# Reshaping a minibinder for a Hymenobacter STAS/SEC14 protein

The target is a STAS/SEC14 domain-containing protein from Hymenobacter. Its site is a mostly helical surface, met here by an 88-residue minibinder.

Target sequence: MSTPTSALLLHNMAGQVIADPAGFLRLNWSTHARTFGETCAMFTTAAAALQRYGWERILVNQLSMRPFTPQEQQWISTVWLPYAVKESHYRFGAVVVASNLLTRLATSYITTSTPELPLRYRSFDREETAISWLLMQSS

Starting binder sequence: HNPNYDDLEAEVAKIKDPQEKAFFKKHIDTVKAGEGGLALKLQYIKNLIVEAKEFLADGSISAAQREEGEHMLKILQIFDEILEAEAQ

This is the structural model for those sequences.
């Protein structure tokens, strides 16, 4: 009997993209300074993986994350989110929030600016509750 | 005297952390220019106020985090007052 294992899809200074055998992606943001290109790579890898696996769910870990910059916020909200929802069928996002308020507010701007998209996004203090919620969601 | 955008920007200018200051400057500009009308802008600002209040209700945050969060909440509340006045 084999145990399902996670697959590391990307690791750069911005963080990691991991495929979880339970059927969702993990975007684990690092504490390190990052470039705009490294941020874009995290997101483009995630969208491609959702499409490849036929998955709808992303767990985003922002516990140690530096806040999204204005450039990142603009690109995520106007370019990546519409693309991921339309082309990769992204539907459910759970965010394990940073203890830093600025990071929380920067993320809230992104999710609030796309109310027309069929995307459910919810913040959590703990990973366990985020995963439970994420797996219970259905279209 | 009712607050205006110059008053709001004066509060943002008091922020010591350059990254936080840049965020609020861009944030204000984005909301001012945003589509969807005044009602959507009000809902957005009120959602951020709720987020800030929930953060401040956490007893485990440091004194520095509390001070910073209280100032951020003040900025958001001034913005809410400006938008509420515009809605009348």
């Amino acid at each position: 009997m084999s145990t399902p294992t996670s697959a590391l899809l990307l690791h750069n200074m911005a963080g990691q993209v991991i495929a979880d055998p339970a059927g969702f992606l993990r975007l684990n943001w690092s504490t390190h300074a990052r470039t705009f290109g490294e941020t874009c790579a995290m997101f483009t890898t995630a969208a491609a993986a959702l499409q490849r696996y036929g998955w709808e769910r992303i767990l985003v870990n922002q516990l140690s994350m530096r806040p999204f910059t204005p450039q990142e916020q603009q690109w995520i909200s106007t370019v990546w989110l519409p693309y991921a929802v339309k082309e990769s069928h992204y539907r459910f996002g759970a965010v394990v929030v940073a203890s830093n308020l600025l990071t929380r507010l920067a993320t809230s701007y992104i999710t609030t600016s796309t109310p027309e998209l069929p995307l459910r996004y919810r913040s959590f203090d703990r990973e366990e509750t985020a995963i439970s919620w994420l797996l219970m969601q259905s279209s | 005297h009712n607050p205006n955008y110059d008053d709001l920007e004066a509060e943002v200018a008091k922020i010591k952390d350059p990254q936080e200051k840049a965020f609020f400057k861009k944030h204000i500009d984005t909301v001012k220019a945003g589509e969807g009308g005044l009602a959507l802008k009000l809902q957005y600002i009120k959602n951020l106020i709720v987020e800030a209040k929930e953060f401040l209700a956490d007893g485990s945050i440091s004194a520095a985090q509390r001070e910073e969060g209280e100032h951020m909440l003040k900025i958001l509340q001034i913005f809410d007052e400006i938008l509420e006045a515009e809605a009348q």

Along the site, the target's hydrophobic L101, L102, L105 and Y109 mix with the more polar R104, S108 and T112, while P70, Q73 and Q74 lie on another helix. All structures and outcomes described here come from computational prediction and scoring of the interface, not from measurement.

## Round 1: Y44D/A52E

On binder helix 3, Y44 rests against target Y109 and A52 grazes target L101. What happens when both become acidic?

The variant scores far below the starting design, and no reliable complex is predicted. Placing charges against hydrophobic side chains is probably costly.

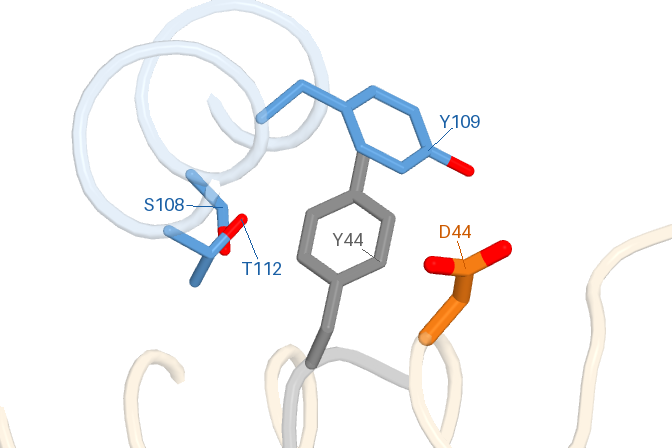
Y44D near target S108, Y109 and T112, with the old side chain gray, the new one orange and target residues blue. Each close-up shows one of several predicted models, with close polar atoms joined by dashes; the text follows the consensus of the predictions, so the two can differ.

## Round 2: G36K/Y44I

What if binder Y44, against target Y109, becomes isoleucine, while loop residue G36, with no lasting contact, becomes lysine?

This is a far better predicted binder and becomes the running best. I44 meets target Y109 and T112, and K36 brushes Y109 and S113. Binder Q43 and N47 now engage target T112, and binder L48 reaches S108. A smaller hydrophobic side chain may let helix 3 settle closer, though either replacement could be responsible.

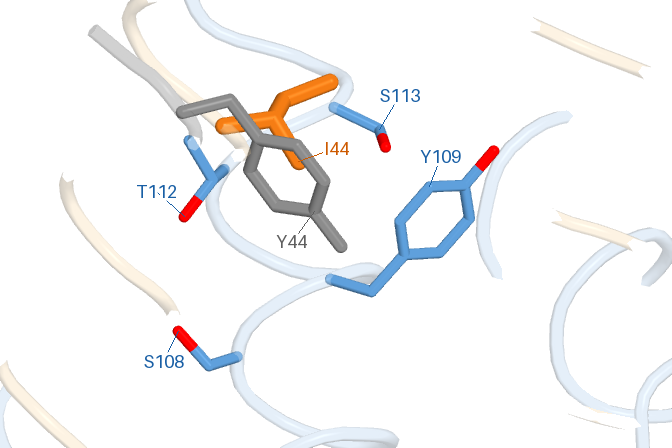
Y44I beside target S108, Y109, T112 and S113.

## Round 3: L40N/M72Q

Binder L40 lies against target P115, and M72, on helix 4, against target L101. How do polar amides fare here?

They rank lower than the running best. Q72 still meets L101, but N40 loses steady contact and binder Q43 leaves target T112. Reduced hydrophobic coverage is a plausible cause.

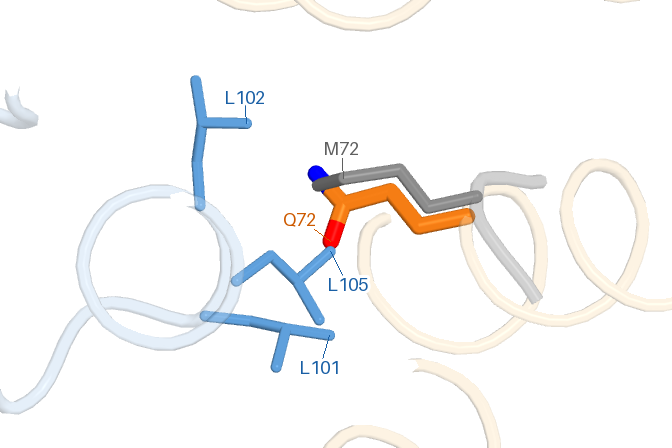
M72Q with target L101, L102 and L105.

## Round 4: L40N/F55M

Binder F55, on helix 3, covers target N100, L101 and R104. What does methionine do there, alongside asparagine for the L40 that touches target P115?

The design ranks far lower, with no dependable placement on the target. Flexible methionine may substitute poorly for a flat ring, although L40N could share the blame.

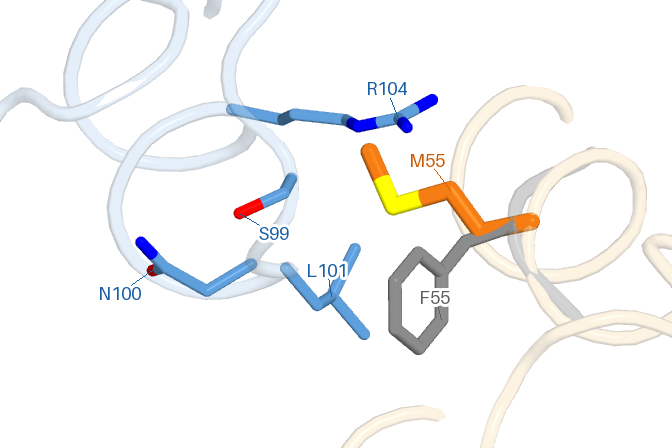
F55M laid onto the earlier design's pose, near target N100, L101 and R104.

## Round 5: K36E/F55I

Binder K36 skims target Y109 and S113, while F55 covers target N100, L101 and R104. What follows from reversing the charge and trading the ring for isoleucine?

The pair is expected to hurt greatly, and the binding arrangement becomes uncertain. Hydrophobicity alone may be insufficient at position 55, but the charge reversal clouds that reading.

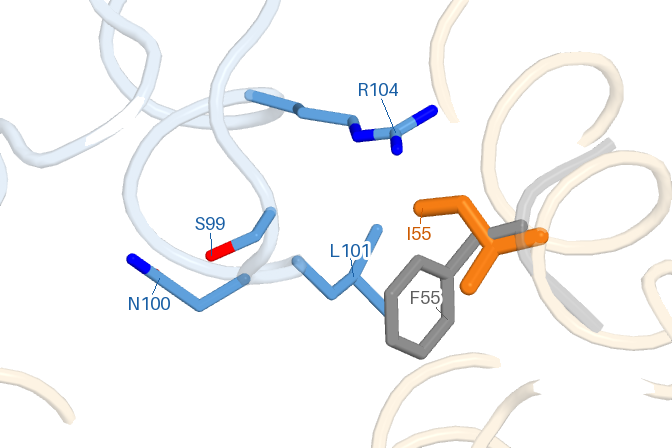
F55I overlaid on the earlier pose, beside target N100, L101 and R104.

## Round 6: A22E/E51Q

Binder A22, on helix 2, lightly touches target P70, and E51, on helix 3, skirts target L101, R104, L105 and S108. What if the first gains a negative charge and the second loses one?

The variant scores below the running best. E22 leans on P70, while Q51 keeps the light contacts and adds target S123. Losing attraction to the positive R104 may contribute.

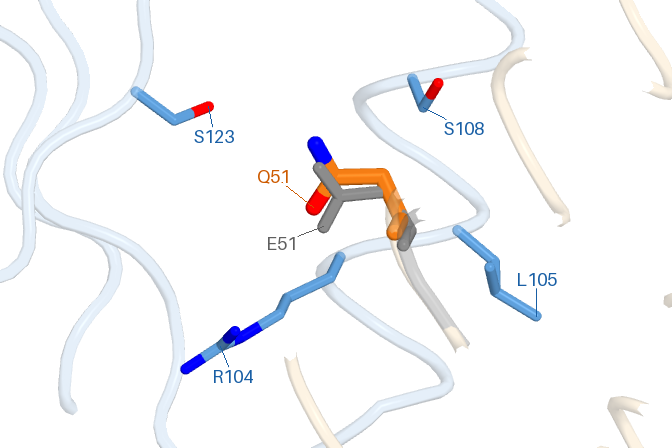
E51Q among target R104, L105, S108 and S123.

## Round 7: Q43E

Binder Q43, on helix 3, sits against target T112. Does the similarly shaped glutamate change anything?

It makes a far poorer predicted binder. E43 still touches T112, and binder E51 even gains a salt bridge to target R104, so the contacts do not explain the drop. Partly burying the new charge is one possible cost.

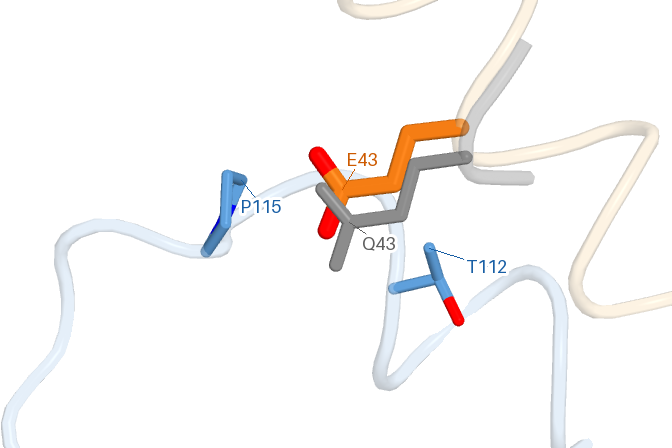
Q43E next to target T112 and P115.

## Round 8: F23S/G69I

Binder F23, on helix 2, nestles among target Q73, L102, L105 and A106, while binder G69, on helix 4, just reaches target L101. How do serine and isoleucine compare?

They score far below the running best, without a trustworthy complex. Serine probably leaves a hydrophobic patch uncovered, and isoleucine may crowd its neighbours.

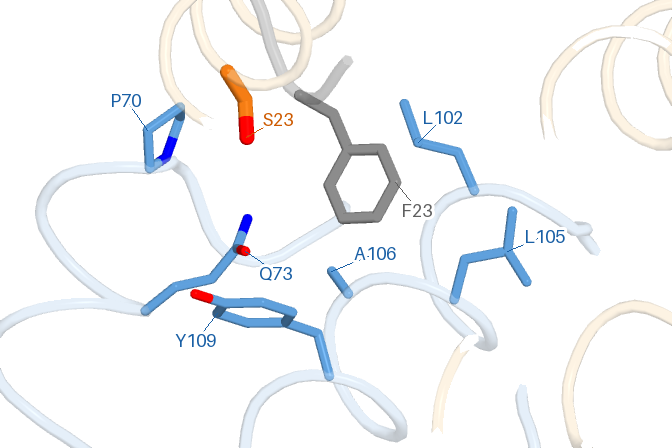
F23S placed on the earlier pose, facing target Q73, L102, L105 and A106.

## Round 9: F23D

What if only binder F23 changes, putting aspartate where the ring meets target Q73, L102, L105 and A106?

This ranks far lower, and the prediction finds no convincing fit. The single replacement shows that position 23 matters, presumably because a short, charged group suits this largely nonpolar patch badly.

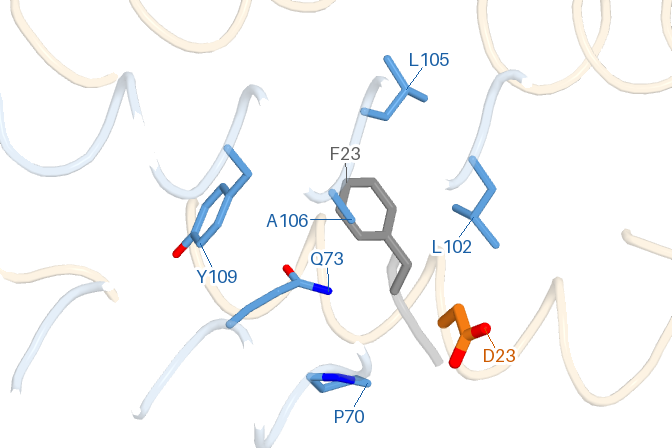
F23D overlaid on the earlier pose, amid target Q73, L102, L105 and A106.

## Round 10: I44S/L48M

On helix 3, binder I44 contacts target Y109 and T112, and L48 contacts target L105, S108 and Y109. How do serine and methionine fare?

The result is a much poorer predicted binder. S44 retains only T112, M48 only L105, and binder Q43 loses T112. Uncovering Y109 is a likely cause.

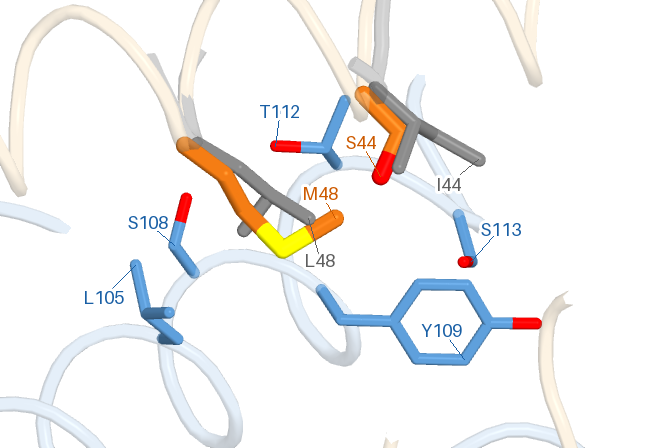
I44S/L48M with target L105, S108, Y109 and T112.

## Round 11: E20V/F55V

Binder E20, on helix 2, grazes target L102, and F55 spans target N100, L101 and R104. What does valine do at both?

The design scores far below the running best. V20 settles against L102, while V55 loses N100. Binder E51 and E54 gain salt bridges to target R104, and binder D58 hydrogen-bonds to target S99. These polar gains may be too exposed to offset the missing ring.

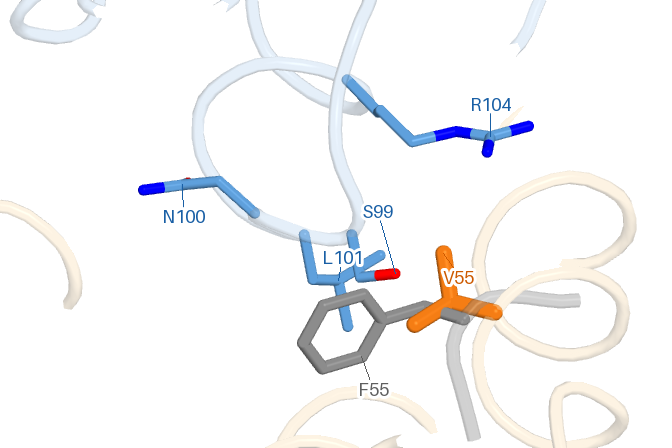
F55V near target S99, N100, L101 and R104.

## Round 12: E51R

Binder E51 makes glancing contact with target L101, R104, L105 and S108. What if it turns positive?

Arginine is expected to hurt severely, leaving no reliable binding arrangement. Repulsion from R104 would fit both this and the milder decline when neutral glutamine appears in round 6.

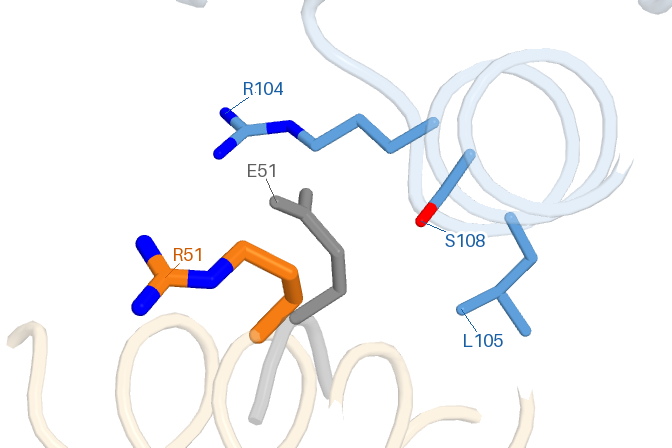
E51R laid onto the earlier pose, by target R104, L105 and S108.

## Round 13: F23I/F24A

Binder F23 contacts target Q73, L102, L105 and A106, and its neighbour F24 brushes L105. What happens with smaller nonpolar side chains?

The variant ranks far lower. I23 reaches only target P70 and L102, and A24 has no lasting contact. Despite some gains elsewhere, binder Q43, I44 and N47 all lose target T112, suggesting that one or both rings help seat the whole binder.

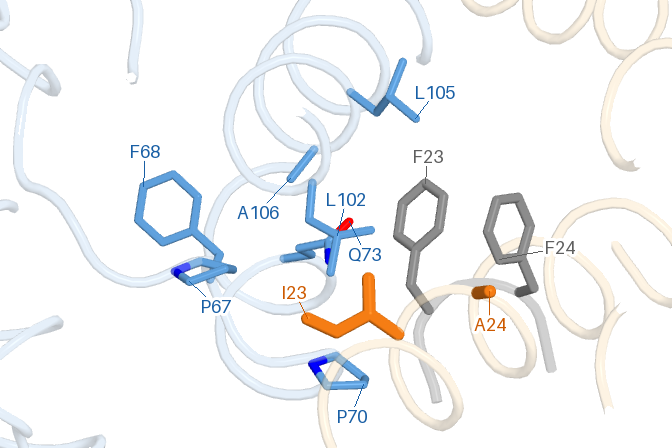
F23I/F24A with target P70, Q73, L102, L105 and A106.

## Round 14: N47R

Binder N47, on helix 3, hydrogen-bonds to target S108 and T112. How does the longer, charged arginine compare?

It scores above the running best and is carried forward with G36K/Y44I. R47 lies against T112 without those hydrogen bonds. Its long side chain may cover the surface better, though the contacts offer no clear explanation.

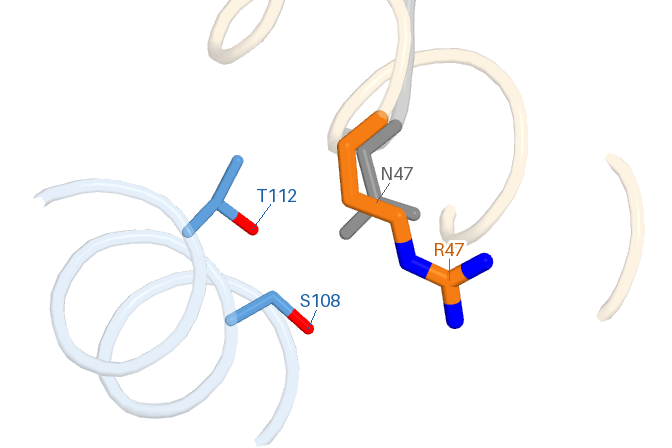
N47R beside target S108 and T112.

## Round 15: F55A

Binder F55 now rests on target N100 and L101. What if it is trimmed to alanine?

This is a far poorer predicted binder, with no dependable placement. As a lone replacement, it isolates the importance of F55, whose broad ring probably shields L101 from water.

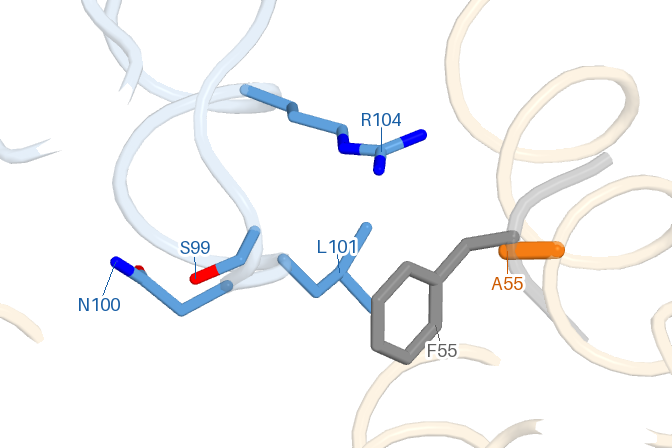
F55A placed on the earlier pose, near target N100, L101 and R104.

## Round 16: K26F/L48M

Binder K26, on helix 2, touches target P70 and hydrogen-bonds to Q74, while L48 meets target L105 and S108. What do phenylalanine and methionine bring?

The pair is expected to help, and both join the running best. F26 spans target P70, Q74 and Y109, and M48 meets L105 and Y109. Binder K36 and L76 settle against Y109 and L105 respectively, although binder R47 leaves T112.

Fuller enclosure of Y109 may explain the gain. L48M also appears in the much poorer round 10 variant, and neither replacement can be credited alone.

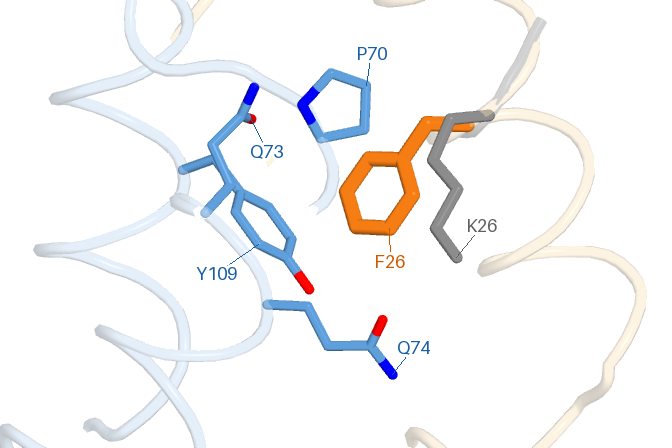
K26F among target P70, Q73, Q74 and Y109.

## Round 17: H27I

Binder H27, on helix 2, hydrogen-bonds to target Q73 and leans on Y109. What does nonpolar isoleucine do there?

It ranks about level, so the running best keeps H27. I27 retains Y109 but loses the hydrogen bond. Binder T30 gains Y109 as K36 and I44 lose it, and binder R47 takes over from Q43 at target T112. These exchanges may roughly cancel.

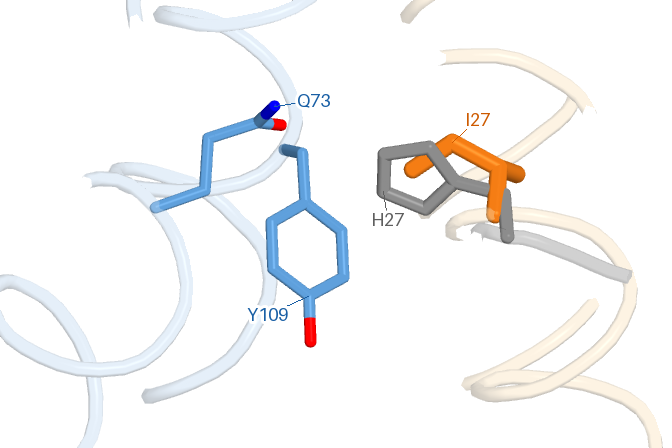
H27I next to target Q73 and Y109.

## The resulting design

The overall best carries K26F/G36K/Y44I/N47R/L48M. It ranks far higher than the start, and its interface is predicted with confidence.

Final binder sequence: HNPNYDDLEAEVAKIKDPQEKAFFKFHIDTVKAGEKGLALKLQIIKRMIVEAKEFLADGSISAAQREEGEHMLKILQIFDEILEAEAQ

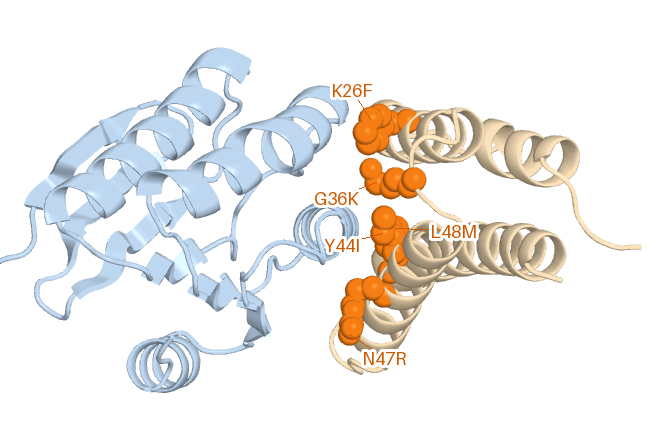
The final complex, with the target pale blue, the binder pale orange and side chains that differ from the start as orange spheres.

## What this target wants from a binder

The predictions favor phenylalanine at binder position 23, over target L102, L105 and A106, and at position 55, over target N100 and L101. They also favor hydrophobic side chains around target Y109, supplied by binder F26, I44 and M48, although each arrives in a paired replacement.

Among polar binder positions, the preferred set is neutral glutamine at 43, arginine at 47 and glutamate at 51, which ends up in a salt bridge with target R104. Position 27 accepts histidine or isoleucine about equally.

The predictions argue against shrinking F23 or F55, and against a negative charge at 43 or a positive one at 51. Paired replacements also caution against polar side chains at binder positions 40, 44 and 72. Added salt bridges and hydrogen bonds are not expected to make up for lost hydrophobic coverage.